Designing a minibinder against an L,D-TPase domain protein

The target is an L,D-TPase catalytic domain-containing protein from Alphaproteobacteria. Its site combines an exposed strand edge with a neighboring helix.

Target sequence: MQLNEIVVEAPGTLHAGDVVMSCRLGRGGVREDKHEGDGATPVGRYALRRVYYRPDREAPPATALPVVALDPGLGWCDDPAHPAYNQPVRLPFPASAETMWREDGLYDLVVVIGHNDDPVVPGAGSAIFMHVAAPEGTPTAGCVALPVEALRALLPRCGLETVLVVASPCSSTPLPPSCVTGKEPE

Starting binder, 88 residues: PEEIDLEAVLSKMDDDMFELALAFMRAMRGDGNMFMVRIRNGSGSSHHHHHHGSSSSDDSSTLFIFRIDDEEYERYRRAYRRRRRAHQ

Modelled complex:
Amino acid sequence: MQLNEIVVEAPGTLHAGDVVMSCRLGRGGVREDKHEGDGATPVGRYALRRVYYRPDREAPPATALPVVALDPGLGWCDDPAHPAYNQPVRLPFPASAETMWREDGLYDLVVVIGHNDDPVVPGAGSAIFMHVAAPEGTPTAGCVALPVEALRALLPRCGLETVLVVASPCSSTPLPPSCVTGKEPE
Amino acid sequence: PEEIDLEAVLSKMDDDMFELALAFMRAMRGDGNMFMVRIRNGSGSSHHHHHHGSSSSDDSSTLFIFRIDDEEYERYRRAYRRRRRAHQ
């Protein structure tokens, strides 16, 4: 069944209904006042816009979200001074843009979320996605990252009514009180 | 401090959630083999019109963390497949 919310909490848990797993978040922490380049994952509620996938590495994901195959010419503008800031662009591009066709596999599946895109505010952050986690588990530059198997499994539960909620860390509780069980985790 | 029977927890999930749980278990096998589930405490979360305050003293949930080895994962996966066949 389709999820209404996916909740992400600092320092790195993702809740899909009652099922929870680790995720990677921005090295700058979870912040309400995100700015371009600060490495932070922005607090907020974000629509899921569409999924890009590497057609040479992934089958088209099964999801109710719009699905778009990546190609080597797709970029994402991260220049706050350019009118295409935080939008997809074609490469080569005359301003700063990252390629979406990454060799490291991080963008083999990419969920575009509704951060800073309606309207786009210059300097408030760009290219905040939900994507594949690095194998070594390094923090992101602000995205929400999951192991590829988890992201594949999550996408069939996602649709245009699903919201990604990045919870405020200011009142976030560590999980110790809710982790009291009869058996200590190993 | 009672041990939680993960198989019982999974059996209460609908097919979609059970499948998601299995996928998360698989994703975590190379990373400490951890699986996490949030379980609501008692019946306090259920919506009832009847009011008896003694039964609603605590309405919370608890995060349970399990270590799932390959044999346990396969056992749960087979249980899921048997359940799916029974529904056909």

At the start, the binder's first strand pairs with the backbone of target Asp18 and Val20. Its second helix lies across target Val19, Met21, Ala150 and Ala153 and reaches Arg157. All structures and binding outcomes here are a computer model's predictions, not measurements.

Step 1. What does R77E do in the binder's third helix? Prediction: The design binds far worse in the model. Neither side chain holds a lasting target contact, so local contacts do not explain this. The binder shifts, and its Met36, Val37 and Leu63 lose packing against the target's strand edge.

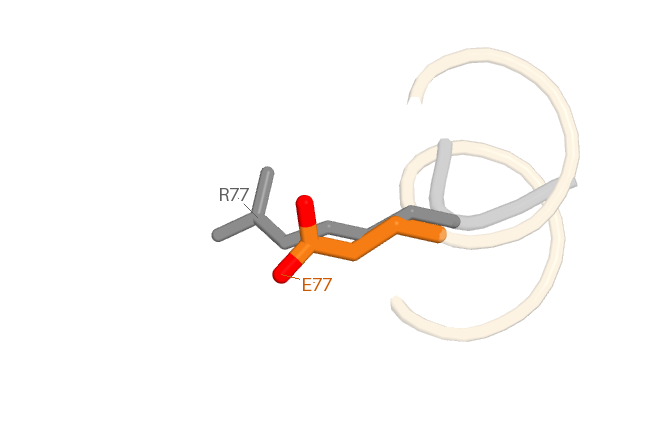
R77E, with the old side chain gray and the new one orange; target residues, blue in close-ups, are too distant to appear. Dashes in these pictures mark polar contacts in a single prediction; the description keeps to bonds found in a majority of the models.

Step 2. How do M17N, in the second helix, and V37A, in the first strand, fare together? Prediction: They come out behind. Binder Asn17 trades packing on target Val19 for hydrogen bonds to Asp18 and Arg157. Binder Ala37 only grazes target Asp18, where valine rests against it.

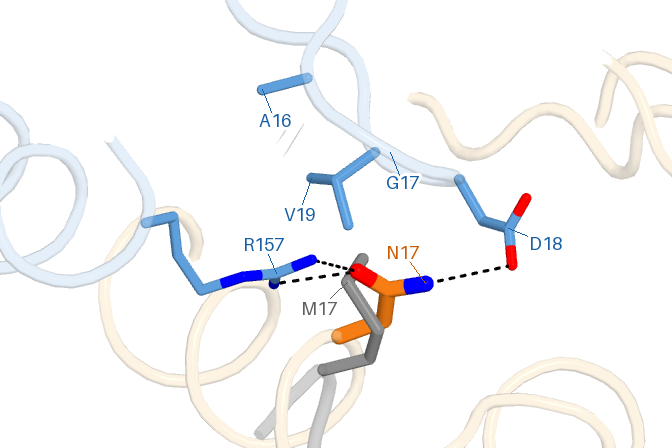
M17N beside target Asp18, Val19 and Arg157.

Step 3. What about V37A alone? Prediction: It is expected to bind far worse, and the model cannot place the binder reliably. Valine's branched side chain may both support the strand and cover target Asp18. Why alanine costs less alongside M17N is unexplained.

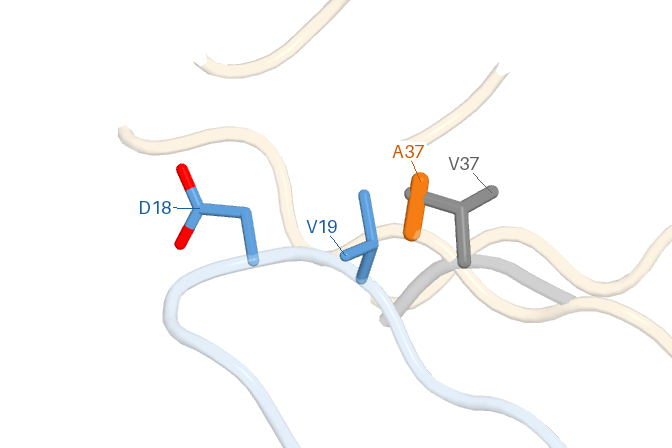
V37A beside target Asp18 and Val19.

Step 4. What follows from L63R in the second strand? Prediction: It falls behind the running best. Binder Arg63 gives up leucine's packing on target Val20 for a salt bridge to Glu9 and a hydrogen bond to His15. Binder Met17 and Val37 also lose packing, which the new polar links apparently cannot repay.

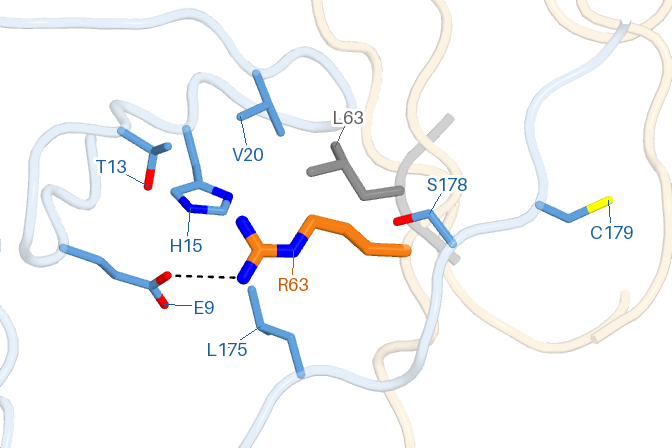
L63R near target Glu9, His15 and Val20.

Step 5. How does D16E, in the second helix, fare with I65Q, in the second strand? Prediction: The pair comes out ahead and becomes the running best. Binder Glu16 keeps the hydrogen bond to the backbone of target Met1. Where isoleucine only brushes target Cys179, binder Gln65 hydrogen-bonds with the backbone of target Pro176 and Cys179. The binder's first three residues also settle against target Val180. This step cannot separate the two changes.

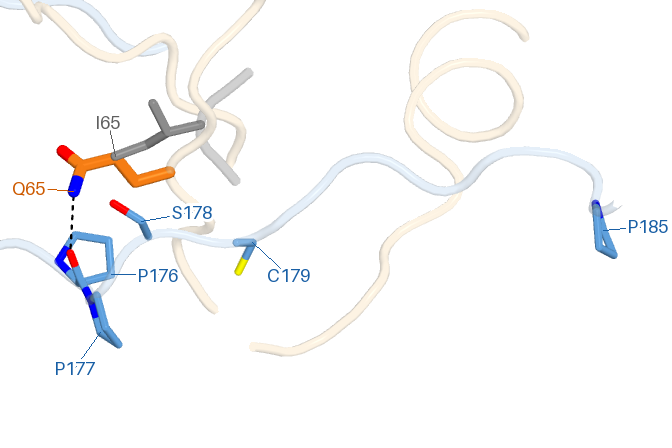
I65Q near target Pro176 and Cys179.

Step 6. What does M17N do by itself? Prediction: Modelled binding is worse. Binder Asn17 hydrogen-bonds to target Arg157 instead of packing on Val19, and the binder's N-terminus leaves target Val180. A nonpolar side chain seems the better partner for Val19.

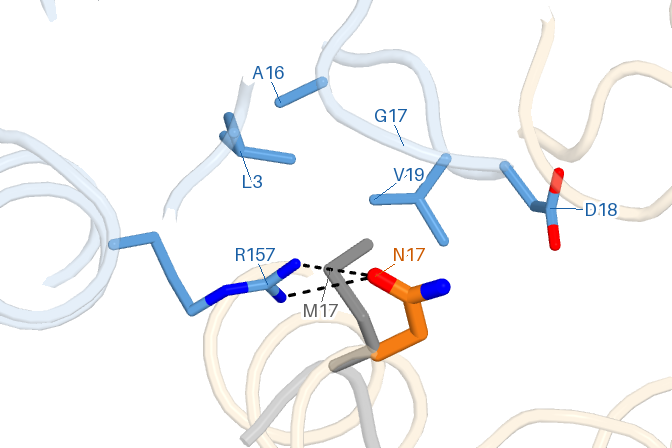
M17N among target Ala16, Val19 and Arg157.

Step 7. What comes of the strand changes F35L and L63I? Prediction: The design comes out behind. Binder Leu35, smaller than phenylalanine, scarcely reaches target Val19. Binder Ile63 rests on target His15 instead of Val20 and Pro176, and the N-terminal contacts disappear. Both changes stay hydrophobic, so shape probably matters too.

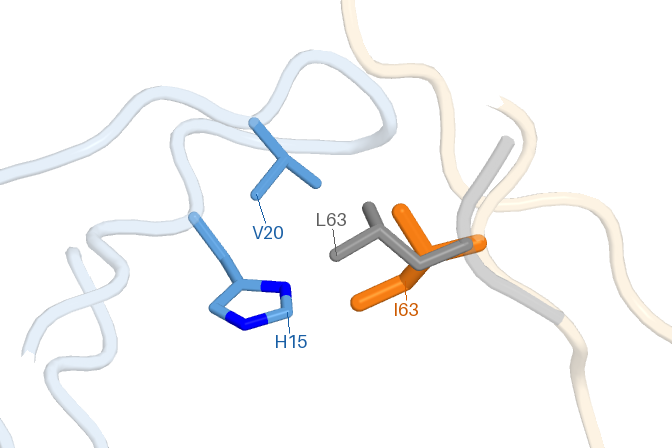
L63I near target His15 and Val20, with the old binder overlaid on the new pose.

Step 8. How does E16R compare? Prediction: It is expected to bind worse. Binder Arg16 lies against target Met1 and Arg157, and its hydrogen bond goes to the backbone of Pro156 instead of Met1. The N-terminal contacts are lost. A positive charge may be unwelcome beside target Arg157.

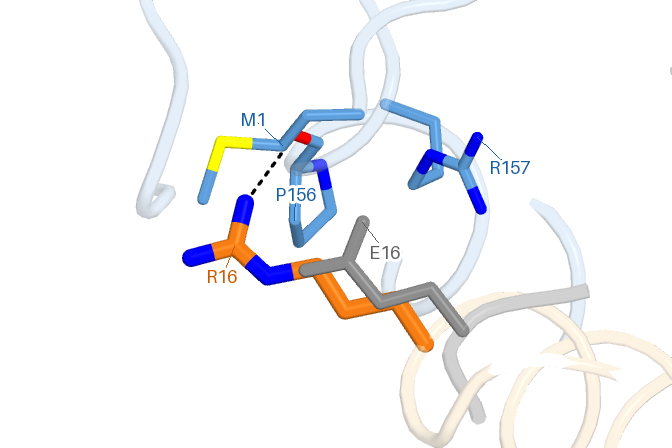
E16R beside target Met1, Pro156 and Arg157.

Step 9. What happens with L20T in the second helix? Prediction: It lands far behind, with no dependable bound arrangement. Binder Leu20 sits against target Ala153 and Leu154. Threonine is shorter, more polar and less suited to a helix, any of which could undo that fit.

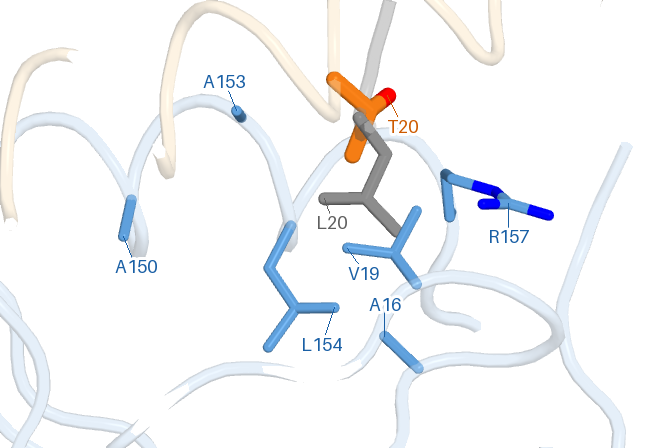
L20T among target Val19, Ala153 and Leu154.

Step 10. Where does E16V stand? Prediction: It trails the running best. Binder Val16 touches target Met1 and Arg157, but its side chain cannot make glutamate's hydrogen bond. The N-terminal contacts go too. Together with step 8, this suggests that the position prefers an acidic hydrogen-bond acceptor.

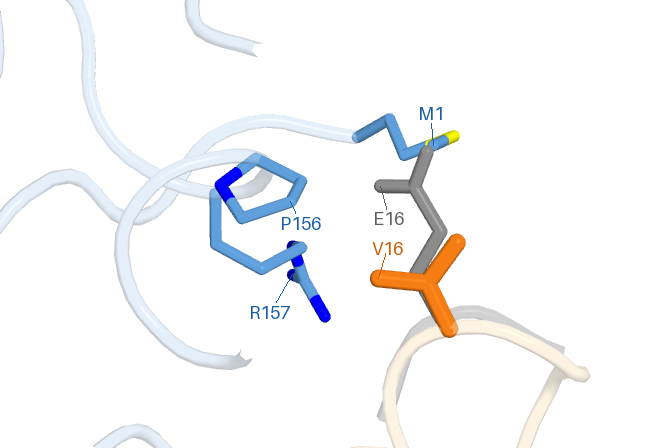
E16V beside target Met1, Pro156 and Arg157.

Step 11. What do A21W and R26H do in the second helix? Prediction: Computed binding is far worse. Binder Trp21 still meets target Val19, while binder His26 replaces a salt bridge to target Glu149 with a hydrogen bond. The binder shifts and loses its N-terminal contacts. Added bulk, lost charge or both could be responsible.

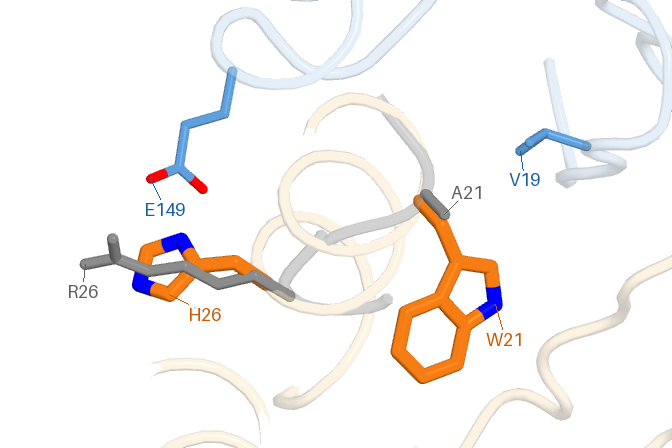
A21W and R26H with target Val19 and Glu149.

Step 12. How does R38Q, in the first strand, fare with the loop change R67M? Prediction: The pair comes out far behind. Binder Arg38 hydrogen-bonds to target His15 and pairs backbones with Asp18, whereas Gln38 merely skims target Val19 through Met21, suggesting a displaced strand. The N-terminal contacts vanish. Binder position 67 has no persistent contact either way, though an indirect effect is possible.

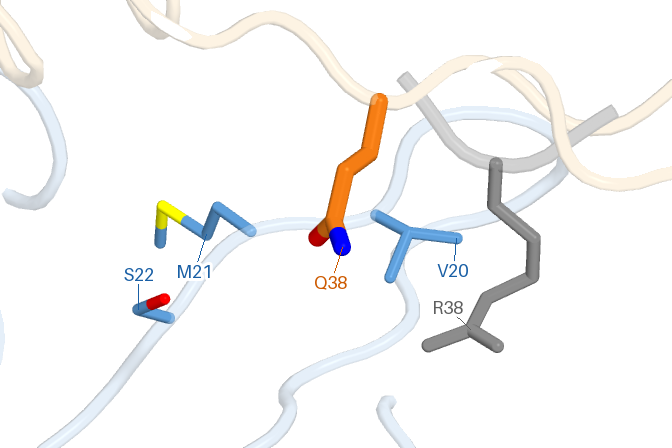
R38Q near target Val20, Met21 and Ser22, with the old binder overlaid on the new pose.

Step 13. What is the effect of M28E in the second helix? Prediction: It is expected to bind better and becomes the running best. Binder Glu28 loses methionine's contact with target Pro147 but still packs against Met21 and Ser22. It adds hydrogen bonds to that serine's backbone and side chain, which plausibly explain the gain, even as binder Glu16 loses its bond to target Met1.

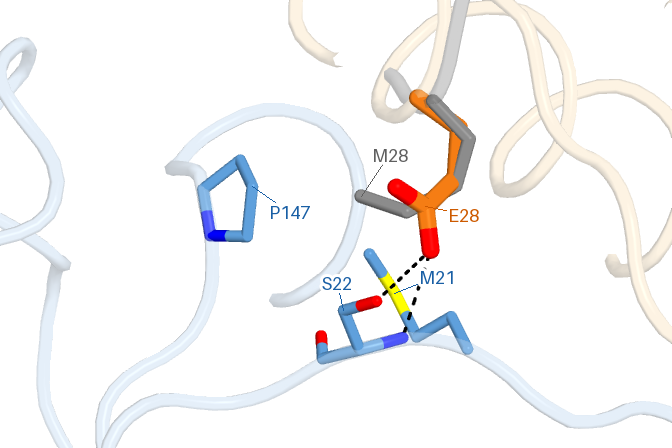
M28E beside target Met21, Ser22 and Pro147.

Step 14. What about E16D, which restores the starting residue? Prediction: It comes out ahead and is carried forward. Where Glu16 only leans on target Arg157, binder Asp16 adds a salt bridge and a backbone hydrogen bond to it, and regains the bond to target Met1. Binder Glu19 also bridges to Arg157, so the shorter acid seems to seat the helix better. Binder Glu2 and Glu3 leave target Val180, suggesting that those contacts are dispensable.

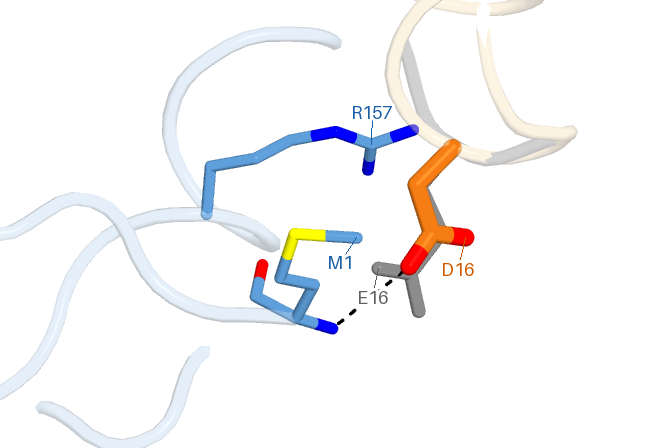
E16D beside target Met1 and Arg157.

Step 15. How do the strand changes M36R and F64Y compare? Prediction: The design binds worse in the model. Binder Arg36 keeps the backbone pairing with target Val20 and hydrogen-bonds to Ser22, but loses methionine's packing on Thr13, Met21 and Ser22. Binder Tyr64 gains a contact with target Val180, while binder Met13 and Ala21 leave target Val19. The lost packing may outweigh the gains.

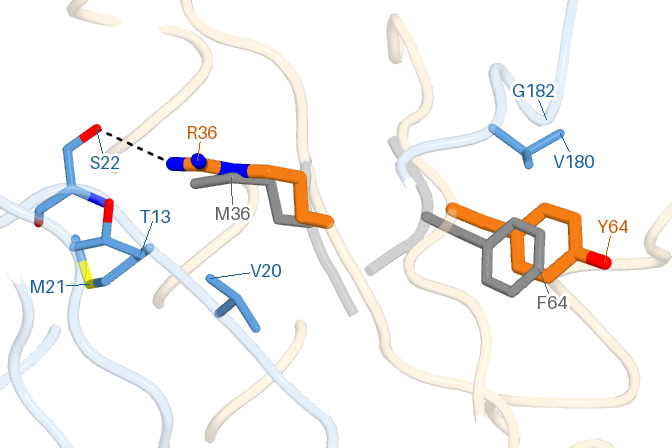
M36R and F64Y near target Thr13, Val20, Met21, Ser22 and Val180, with the old binder overlaid on the new pose.

Step 16. What do F24M and A27E do in the second helix? Prediction: They fall far behind, and no trustworthy complex emerges. Binder Phe24 spans target Ala16, Val19, Val20, Met21 and Ala150, while binder Ala27 fits against target Met21, Pro147 and Glu149. Removing the ring, crowding an acid beside Glu149, or both may be to blame.

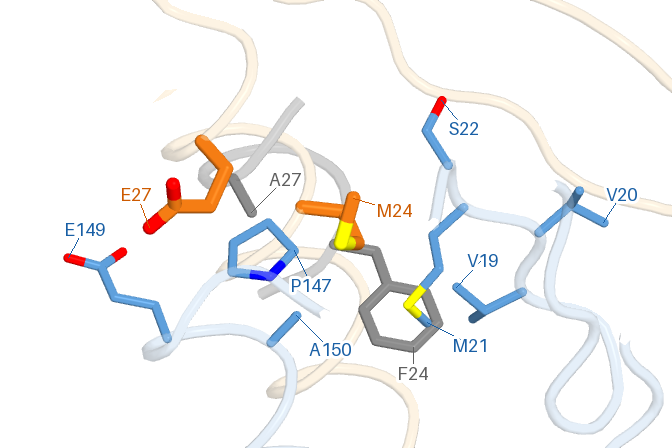
F24M and A27E among target Val19, Met21, Pro147, Glu149 and Ala150.

The overall best is the design from step 14, which is predicted to bind far better than the start. With Asp16 restored, it differs only by M28E and I65Q. Gln65 shows no steady target contact in this complex, so its contribution remains uncertain.

Final binder: PEEIDLEAVLSKMDDDMFELALAFMRAERGDGNMFMVRIRNGSGSSHHHHHHGSSSSDDSSTLFQFRIDDEEYERYRRAYRRRRRAHQ

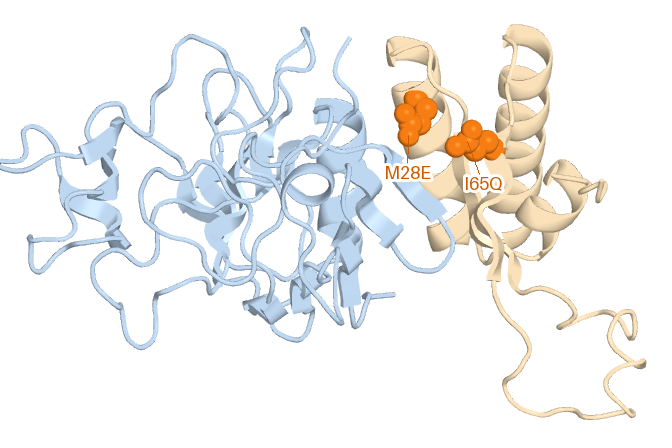
The final complex, with the target pale blue, the binder pale orange, and the M28E and I65Q side chains as orange spheres.

The predictions favor a binder that pairs a strand with the target's strand edge and covers the adjoining hydrophobic patch. On the helix, that means a nonpolar Met17, a leucine at 20 and probably an aromatic ring at 24, with small residues at 21 and 27. On the strands, binder Met36 and Arg38 supply the backbone pairing, supported by hydrophobic Phe35, Val37 and Leu63. Acids suit the rim: binder Asp16 and Glu19 beside target Arg157, and binder Glu28 beside target Ser22. The predictions disfavor shrinking the packing residues, placing arginine or valine at binder position 16, and gaining polar bonds at the expense of packing on target Val19 and Val20.